Mutations in a nanobody directed at a Paraglaciecola rhodanese domain-containing protein

The target is a rhodanese domain-containing protein from Paraglaciecola: MAKTLLEIVEEIKQHIPHFDCDTAAVNRKKDNGLLIDVREPSEHETESVTGAINIPRGILEMKMLTLEPNRSRPIYLHCASAVRAALSAEQLHRVGYTHLYVVTGDLKNIIQAHST

The starting nanobody, numbered sequentially rather than by an antibody scheme: AVQLQASGGGFVQPGGSLRLSCAASGFTSDNYLMGWFRQAPGKEREFVSAIDSLHDVTYYADSVKGRFTISRDNSKNTVYLQMNSLRAEDTATYYCARNERGIPSFFRSPGIYDVWGQGTQVTVSS

Predicted starting complex, target first:
Amino acid sequence: MAKTLLEIVEEIKQHIPHFDCDTAAVNRKKDNGLLIDVREPSEHETESVTGAINIPRGILEMKMLTLEPNRSRPIYLHCASAVRAALSAEQLHRVGYTHLYVVTGDLKNIIQAHST
Amino acid sequence: AVQLQASGGGFVQPGGSLRLSCAASGFTSDNYLMGWFRQAPGKEREFVSAIDSLHDVTYYADSVKGRFTISRDNSKNTVYLQMNSLRAEDTATYYCARNERGIPSFFRSPGIYDVWGQGTQVTVSS
């Protein structure tokens, strides 16, 4: 029987840390992590976090390997509802990134938490 | 030199309690993950619990959830594991471990921890 998307996301939560947006913002300032918006470019252009790097899921691994060769760099992943971010974290782990975190909360709260 | 010192093990009857301590010295990072693992004879080392330094977010293996509580005392650089309602299957050597690079993904894997303490024996028997 095929797993639902929610079941898959819950499995990912068992081993990839999820942080609410305020927690993620504090942690990222302390560890100098990257913030990656895995939504489509049109979504990022409409409304986005200042300083987030937009890399849609379809090109994520290829772009990340060029952008950040240090596999231990903390990487904070967000989207609109954490689903795409969770799936992205699982894929980035497969190419060797070791510090992957999912930012939870709705997009407006994420934007406010990371405002500078 | 960095080191972790685990203590607090002992012999206890089923249903009893123990508190393990892991004292850290020589570390310079304030963004770390501390974990407890256990190993019974003939078995692989398995994850028990972890706590991070930034938010005190706690993680538990399903087998100990509700019975064990992990906590930190910043003033003593010490992490505790309060073990209640102990069962025979909790018998193992318990190890504390620390990752100095924040909270690694897949933190249940022993391989991501940089520094390990010496084990402390917990024996649950009538």

All structures and effects on binding described here are computed predictions, and none has been measured at the bench.

1. The first design carries Arg101→Met/Ile103→Tyr in CDR3. In the starting nanobody, which serves as the parent, Arg101 forms a backbone hydrogen bond with target His99, while Ile103 lies against target Pro17, Phe19 and Tyr101 and forms a backbone hydrogen bond with Tyr101. The design comes out behind in the prediction. It has no reliably modelled binding position, so the effects of removing a charge and adding a ring cannot be separated.

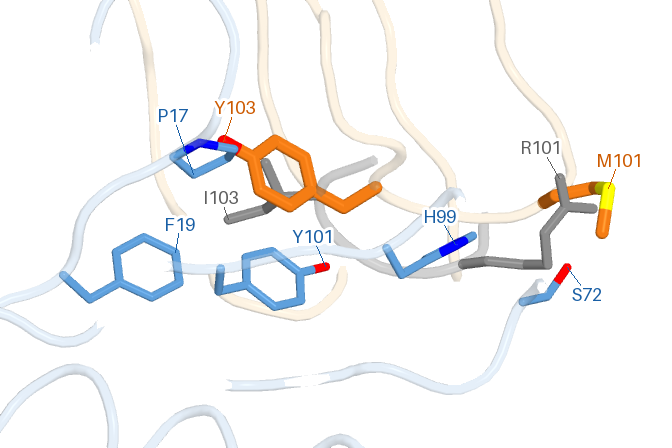
Arg101→Met/Ile103→Tyr, with old side chains in gray, new ones in orange, and target Pro17, Phe19, Ser72, His99 and Tyr101 in blue. These views use one predicted model apiece and draw its polar contacts as dashes; a bond that most other predictions lack is treated as absent in the text.

2. Leu54→Gln places an amide in CDR2, where the leucine rests against target Asn27 and Lys30. The mutation is predicted to be damaging. The resulting complex is too uncertain to assign contacts, although a nonpolar side chain may suit the hydrocarbon portions of these target residues better.

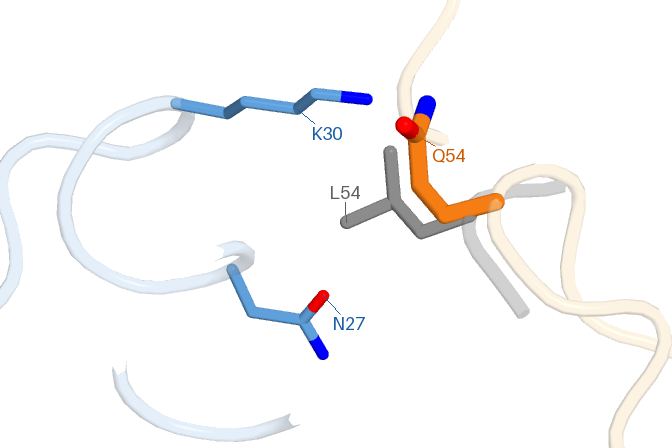
Leu54→Gln, superimposed on the parent's pose, beside target Asn27 and Lys30.

3. Arg101→Glu/Arg108→Tyr replaces two CDR3 arginines, the first with a backbone hydrogen bond to target His99 and the second bonded to the main chain of target Gln14. This design is predicted to bind more weakly than the parent. No dependable geometry emerges, and either substitution, or the combined shift in loop charge, could be responsible.

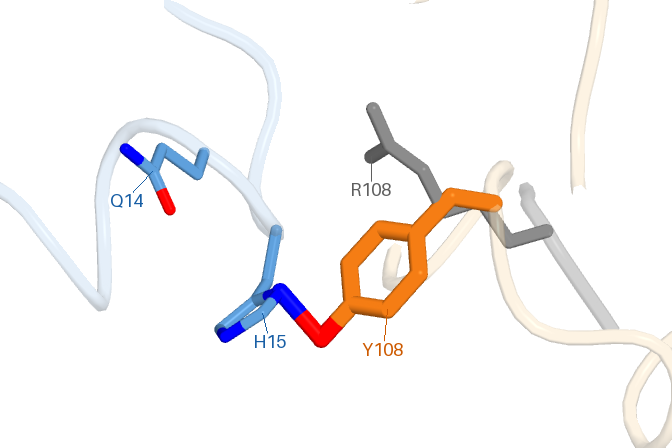
Arg108→Tyr with target Gln14 and His15.

4. Arg108→Leu changes only the arginine that hydrogen-bonds to the backbone of target Gln14. The modelled interface deteriorates. The nanobody's placement is uncertain, but a leucine side chain cannot donate a hydrogen bond, which suggests that the long, polar arginine is useful here.

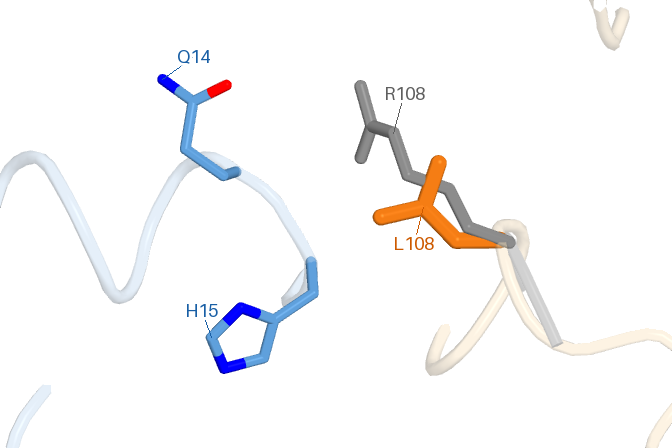
Arg108→Leu, overlaid on the parent's pose, near target Gln14 and His15.

5. His55→Tyr/Phe106→Ser alters CDR2 and CDR3 together. His55 touches target Thr23 and hydrogen-bonds to Asn27; Phe106 contacts target His15, Ile16 and His93 and pairs its backbone with that of His15. The prediction puts the design behind the parent, without settling on a bound arrangement. Serine would cover much less surface than phenylalanine, but the larger ring at position 55 may also contribute.

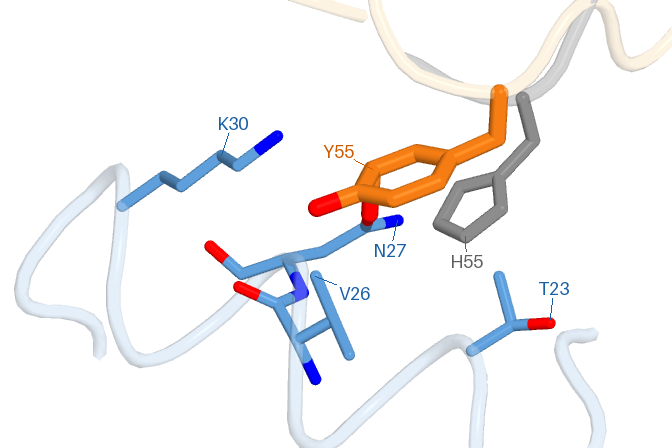
His55→Tyr among target Thr23, Val26, Asn27 and Lys30.

6. Pro104→Glu replaces a CDR3 proline that only grazes target Pro17, Thr98 and His99. The modelled interface improves, and this design becomes the parent. Glu104 lies against target His99, and contacts shift elsewhere. Binder Leu54 exchanges target Asn27 for Asp31; binder His55 leaves Thr23, rests against Asn27 and gains a hydrogen bond to Asp31; and binder Ile103 loses Phe19. The longer side chain probably reaches His99 more effectively, while removing the proline ring may let the nanobody settle differently.

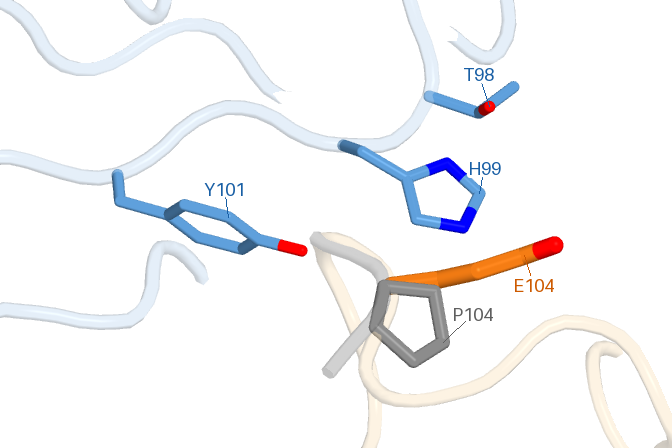
Pro104→Glu with target Thr98, His99 and Tyr101.

7. Ser105→Val affects the adjacent CDR3 residue. The serine shares a main-chain hydrogen bond with target Thr98, and its hydroxyl bonds to the backbones of Thr98 and Leu100. The mutation is predicted to be advantageous and is carried forward with Glu104. Valine keeps the main-chain bond and nestles among target Ile16, His93, Thr98 and Leu100, although binder Leu54 loses target Lys30 and binder Phe106 loses target Ile16. Filling this partly hydrophobic recess appears to be worth more than the hydroxyl's bonds.

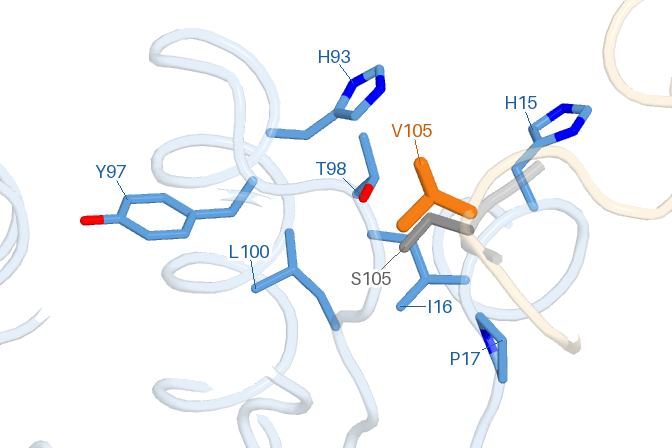
Ser105→Val amid target His15, Ile16, Pro17, His93, Tyr97, Thr98 and Leu100.

8. Phe106→Leu/Phe107→Leu makes two aromatic CDR3 residues aliphatic. Phe106 contacts target His15 and His93, with a main-chain bond to His15, and Phe107 covers target Pro17. The design comes out far behind in the prediction. Leu106 retains the same partners, but Leu107 scarcely reaches Pro17. New contacts from binder His55 to target Lys30 and Asp31, and from binder Val105 to target His15, do not compensate. Flat rings plausibly fit histidine and proline better, though neither mutation is tested alone.

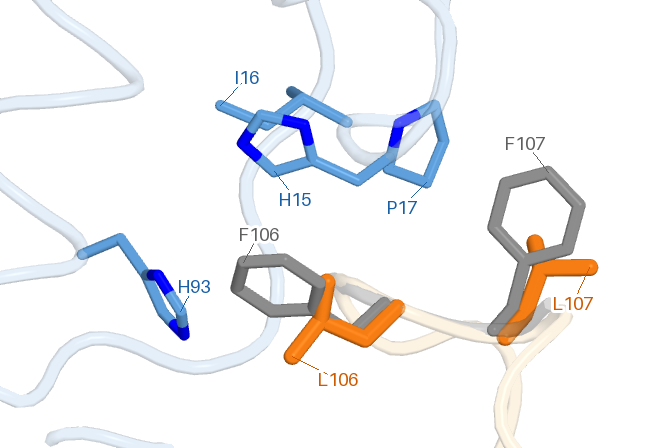
Phe106→Leu/Phe107→Leu with target His15, Ile16, Pro17 and His93.

9. His55→Thr shortens the CDR2 residue that leans on target Asn27 and hydrogen-bonds to Asp31. Much weaker binding is predicted. The model cannot place the nanobody with confidence, so the explanation is tentative: threonine can form hydrogen bonds, but may be too short to reach Asp31 while touching Asn27.

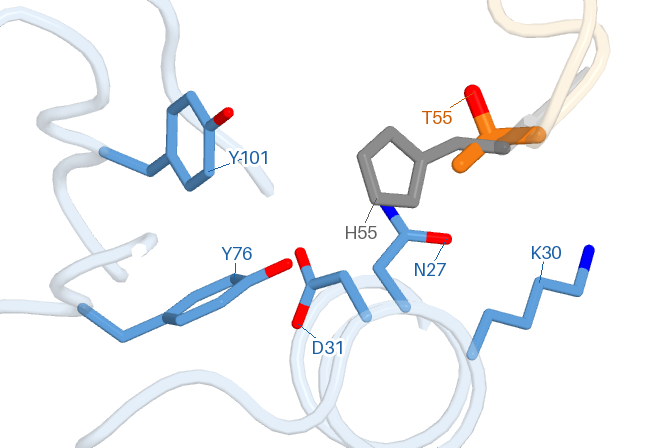
His55→Thr, superimposed on the parent's pose, with target Asn27, Lys30, Asp31, Tyr76 and Tyr101.

10. Val105→Met introduces a longer, flexible side chain where valine sits among target Ile16, His93, Thr98 and Leu100. The change is predicted to be damaging. Methionine touches target His15, Ile16 and His93, but loses Thr98 and Leu100, along with the main-chain bond to Thr98. Its extra length may hold the loop away from that stretch of the target.

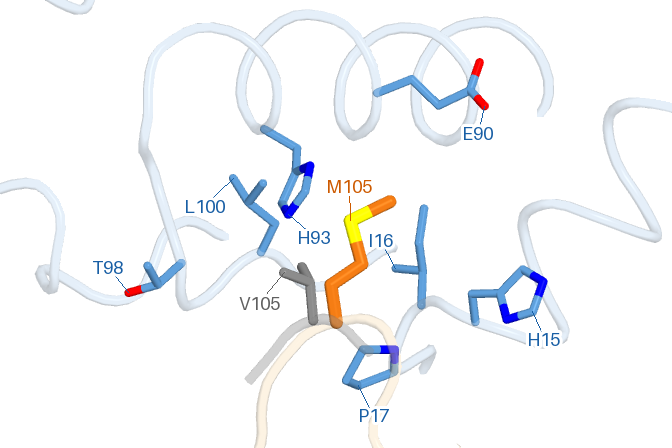
Val105→Met among target His15, Ile16, Pro17, Glu90, His93, Thr98 and Leu100.

11. Val57→Gln/Phe106→Tyr changes a CDR2 valine in contact with target Phe19 and the CDR3 ring that lies against target His15 and His93. The design is predicted to bind more tightly, and both mutations pass into the parent. Gln57 only brushes target Phe19, Thr23 and Asn27, while Tyr106 preserves both histidine contacts and the main-chain bond to His15. These contacts do not explain the gain, which cannot be assigned to either mutation individually.

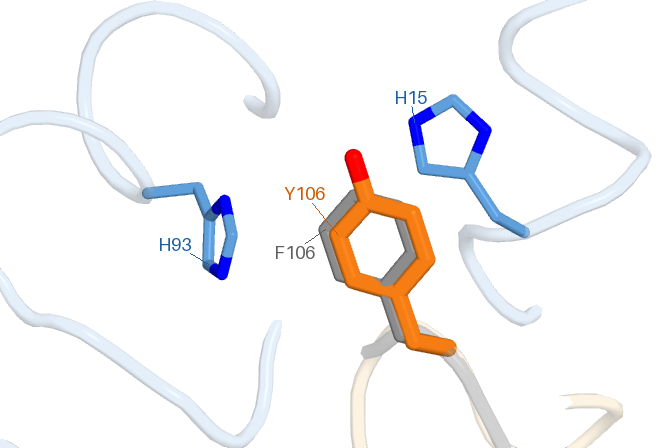
Phe106→Tyr beside target His15 and His93.

12. Glu104→Asp/Phe107→Thr reduces the size of the side chains that meet target His99 and Pro17, respectively. The modelled interface deteriorates sharply, leaving no trustworthy binding geometry. Aspartate keeps the charge with less reach, and threonine offers no ring to the proline. Either could matter, although design 8 also combines the loss of Phe107 with a large setback.

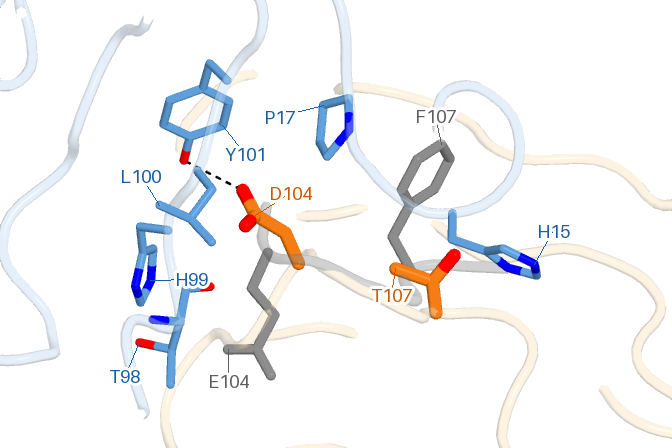
Glu104→Asp/Phe107→Thr with target His15, Pro17, Thr98, His99, Leu100 and Tyr101.

13. Arg101→Leu/Tyr106→Thr replaces the arginine that has a backbone hydrogen bond to target His99 and the tyrosine that contacts target His15 and His93. The pair is predicted to be severely damaging. The bound position is too doubtful to interpret, and this design alone cannot distinguish loss of the arginine from loss of the ring.

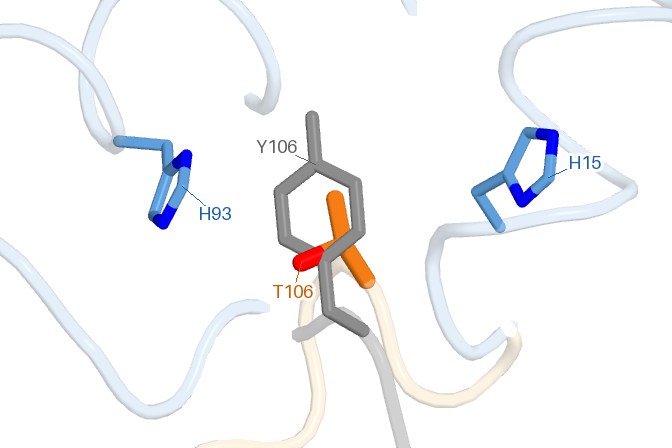
Tyr106→Thr in the double mutant, with target His15 and His93.

14. Tyr106→Thr is now made alone, removing the ring beside target His15 and His93 while leaving binder Arg101 in place. The design is predicted to bind far more weakly than the parent. Thr106 maintains the main-chain bond to His15, but its side chain packs against neither histidine. The backbone bond thus seems insufficient without a broad side chain, and this mutation could account for much of the result in design 13.

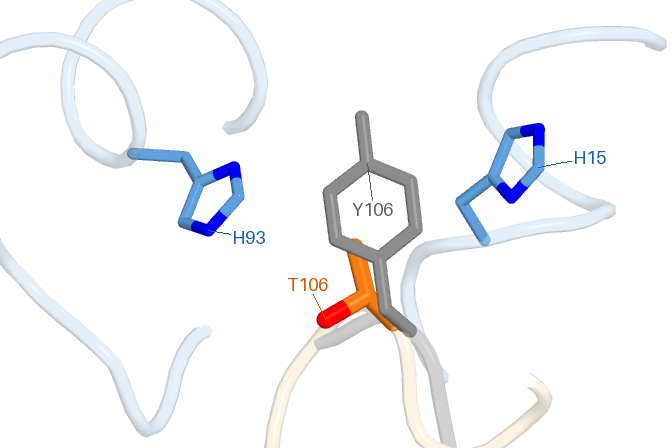
Tyr106→Thr as a single mutation, with target His15 and His93.

15. Arg101→Ser truncates the CDR3 residue whose link to the target is a backbone hydrogen bond with His99. It falls far behind the parent in the prediction. Ser101 keeps that bond, and binder Glu104 even gains contact with target Thr98, so the contacts offer no explanation. Arginine may support the loop's shape or supply a favorable charge, which would also fit designs 1, 3 and 13.

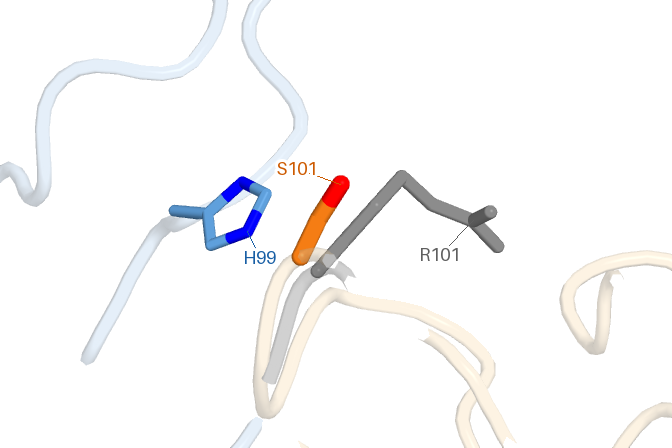
Arg101→Ser next to target His99.

16. Val105→Phe puts an aromatic ring into the recess lined by target Ile16, His93, Thr98 and Leu100. The modelled interface deteriorates greatly. Phenylalanine touches target Ile16, Ala89, His93 and Leu100, and binder His55 gains target Tyr101, but both the packing and the main-chain bond with target Thr98 disappear. As with methionine, excess bulk probably prevents the two backbones from pairing.

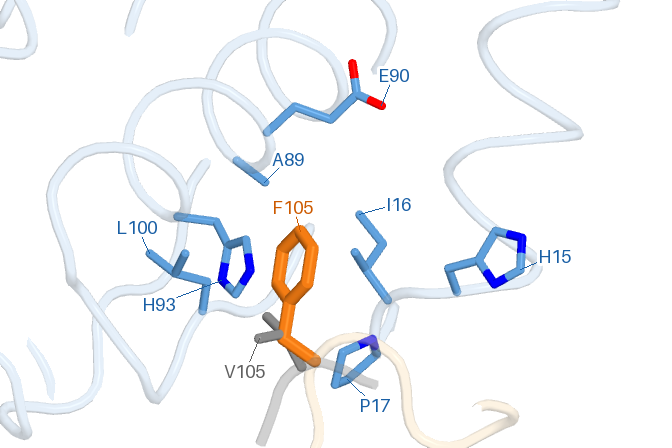
Val105→Phe amid target His15, Ile16, Pro17, Ala89, Glu90, His93 and Leu100.

The best design overall is design 11, which carries Val57→Gln/Pro104→Glu/Ser105→Val/Phe106→Tyr. It comes out far ahead of the starting nanobody in the prediction, and its interface is modelled with confidence.

Final sequence: AVQLQASGGGFVQPGGSLRLSCAASGFTSDNYLMGWFRQAPGKEREFVSAIDSLHDQTYYADSVKGRFTISRDNSKNTVYLQMNSLRAEDTATYYCARNERGIEVYFRSPGIYDVWGQGTQVTVSS

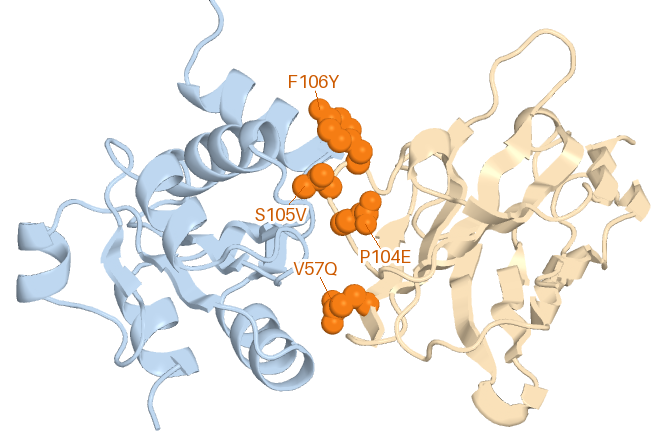
The whole final complex, with the target in pale blue, the nanobody in pale orange and side chains that differ from the start as orange spheres.

Against this target, the predictions favor an interface carried mainly by CDR3. Binder residues 101, 103, 105 and 106 form backbone hydrogen bonds with target His99, Tyr101, Thr98 and His15, respectively. Position 105 is best served by a compact hydrophobic side chain, valine, which meets target Ile16, His93 and Leu100 while preserving the bond to Thr98. Glutamate is preferred to proline at 104, beside target His99, and an aromatic ring is favored at 106, against target His15 and His93. Arginine is favored at 101 and at 108, where it reaches the backbone of target Gln14. Binder Ile103 and Phe107, both against target Pro17, appear worth keeping, although that evidence comes only from double mutations.

In CDR2, the predictions favor leucine at 54 and histidine at 55, which together engage the target helix bearing Asn27 and Asp31. Glutamine at 57 is compatible with the best design, but its own contribution is unknown. The changes they argue against are methionine or phenylalanine at 105, small polar residues at 55, 101 or 106, glutamine at 54 and leucine at 108. Additional contacts elsewhere do not appear to make up for losing the aromatic packing or the backbone pairing with target Thr98.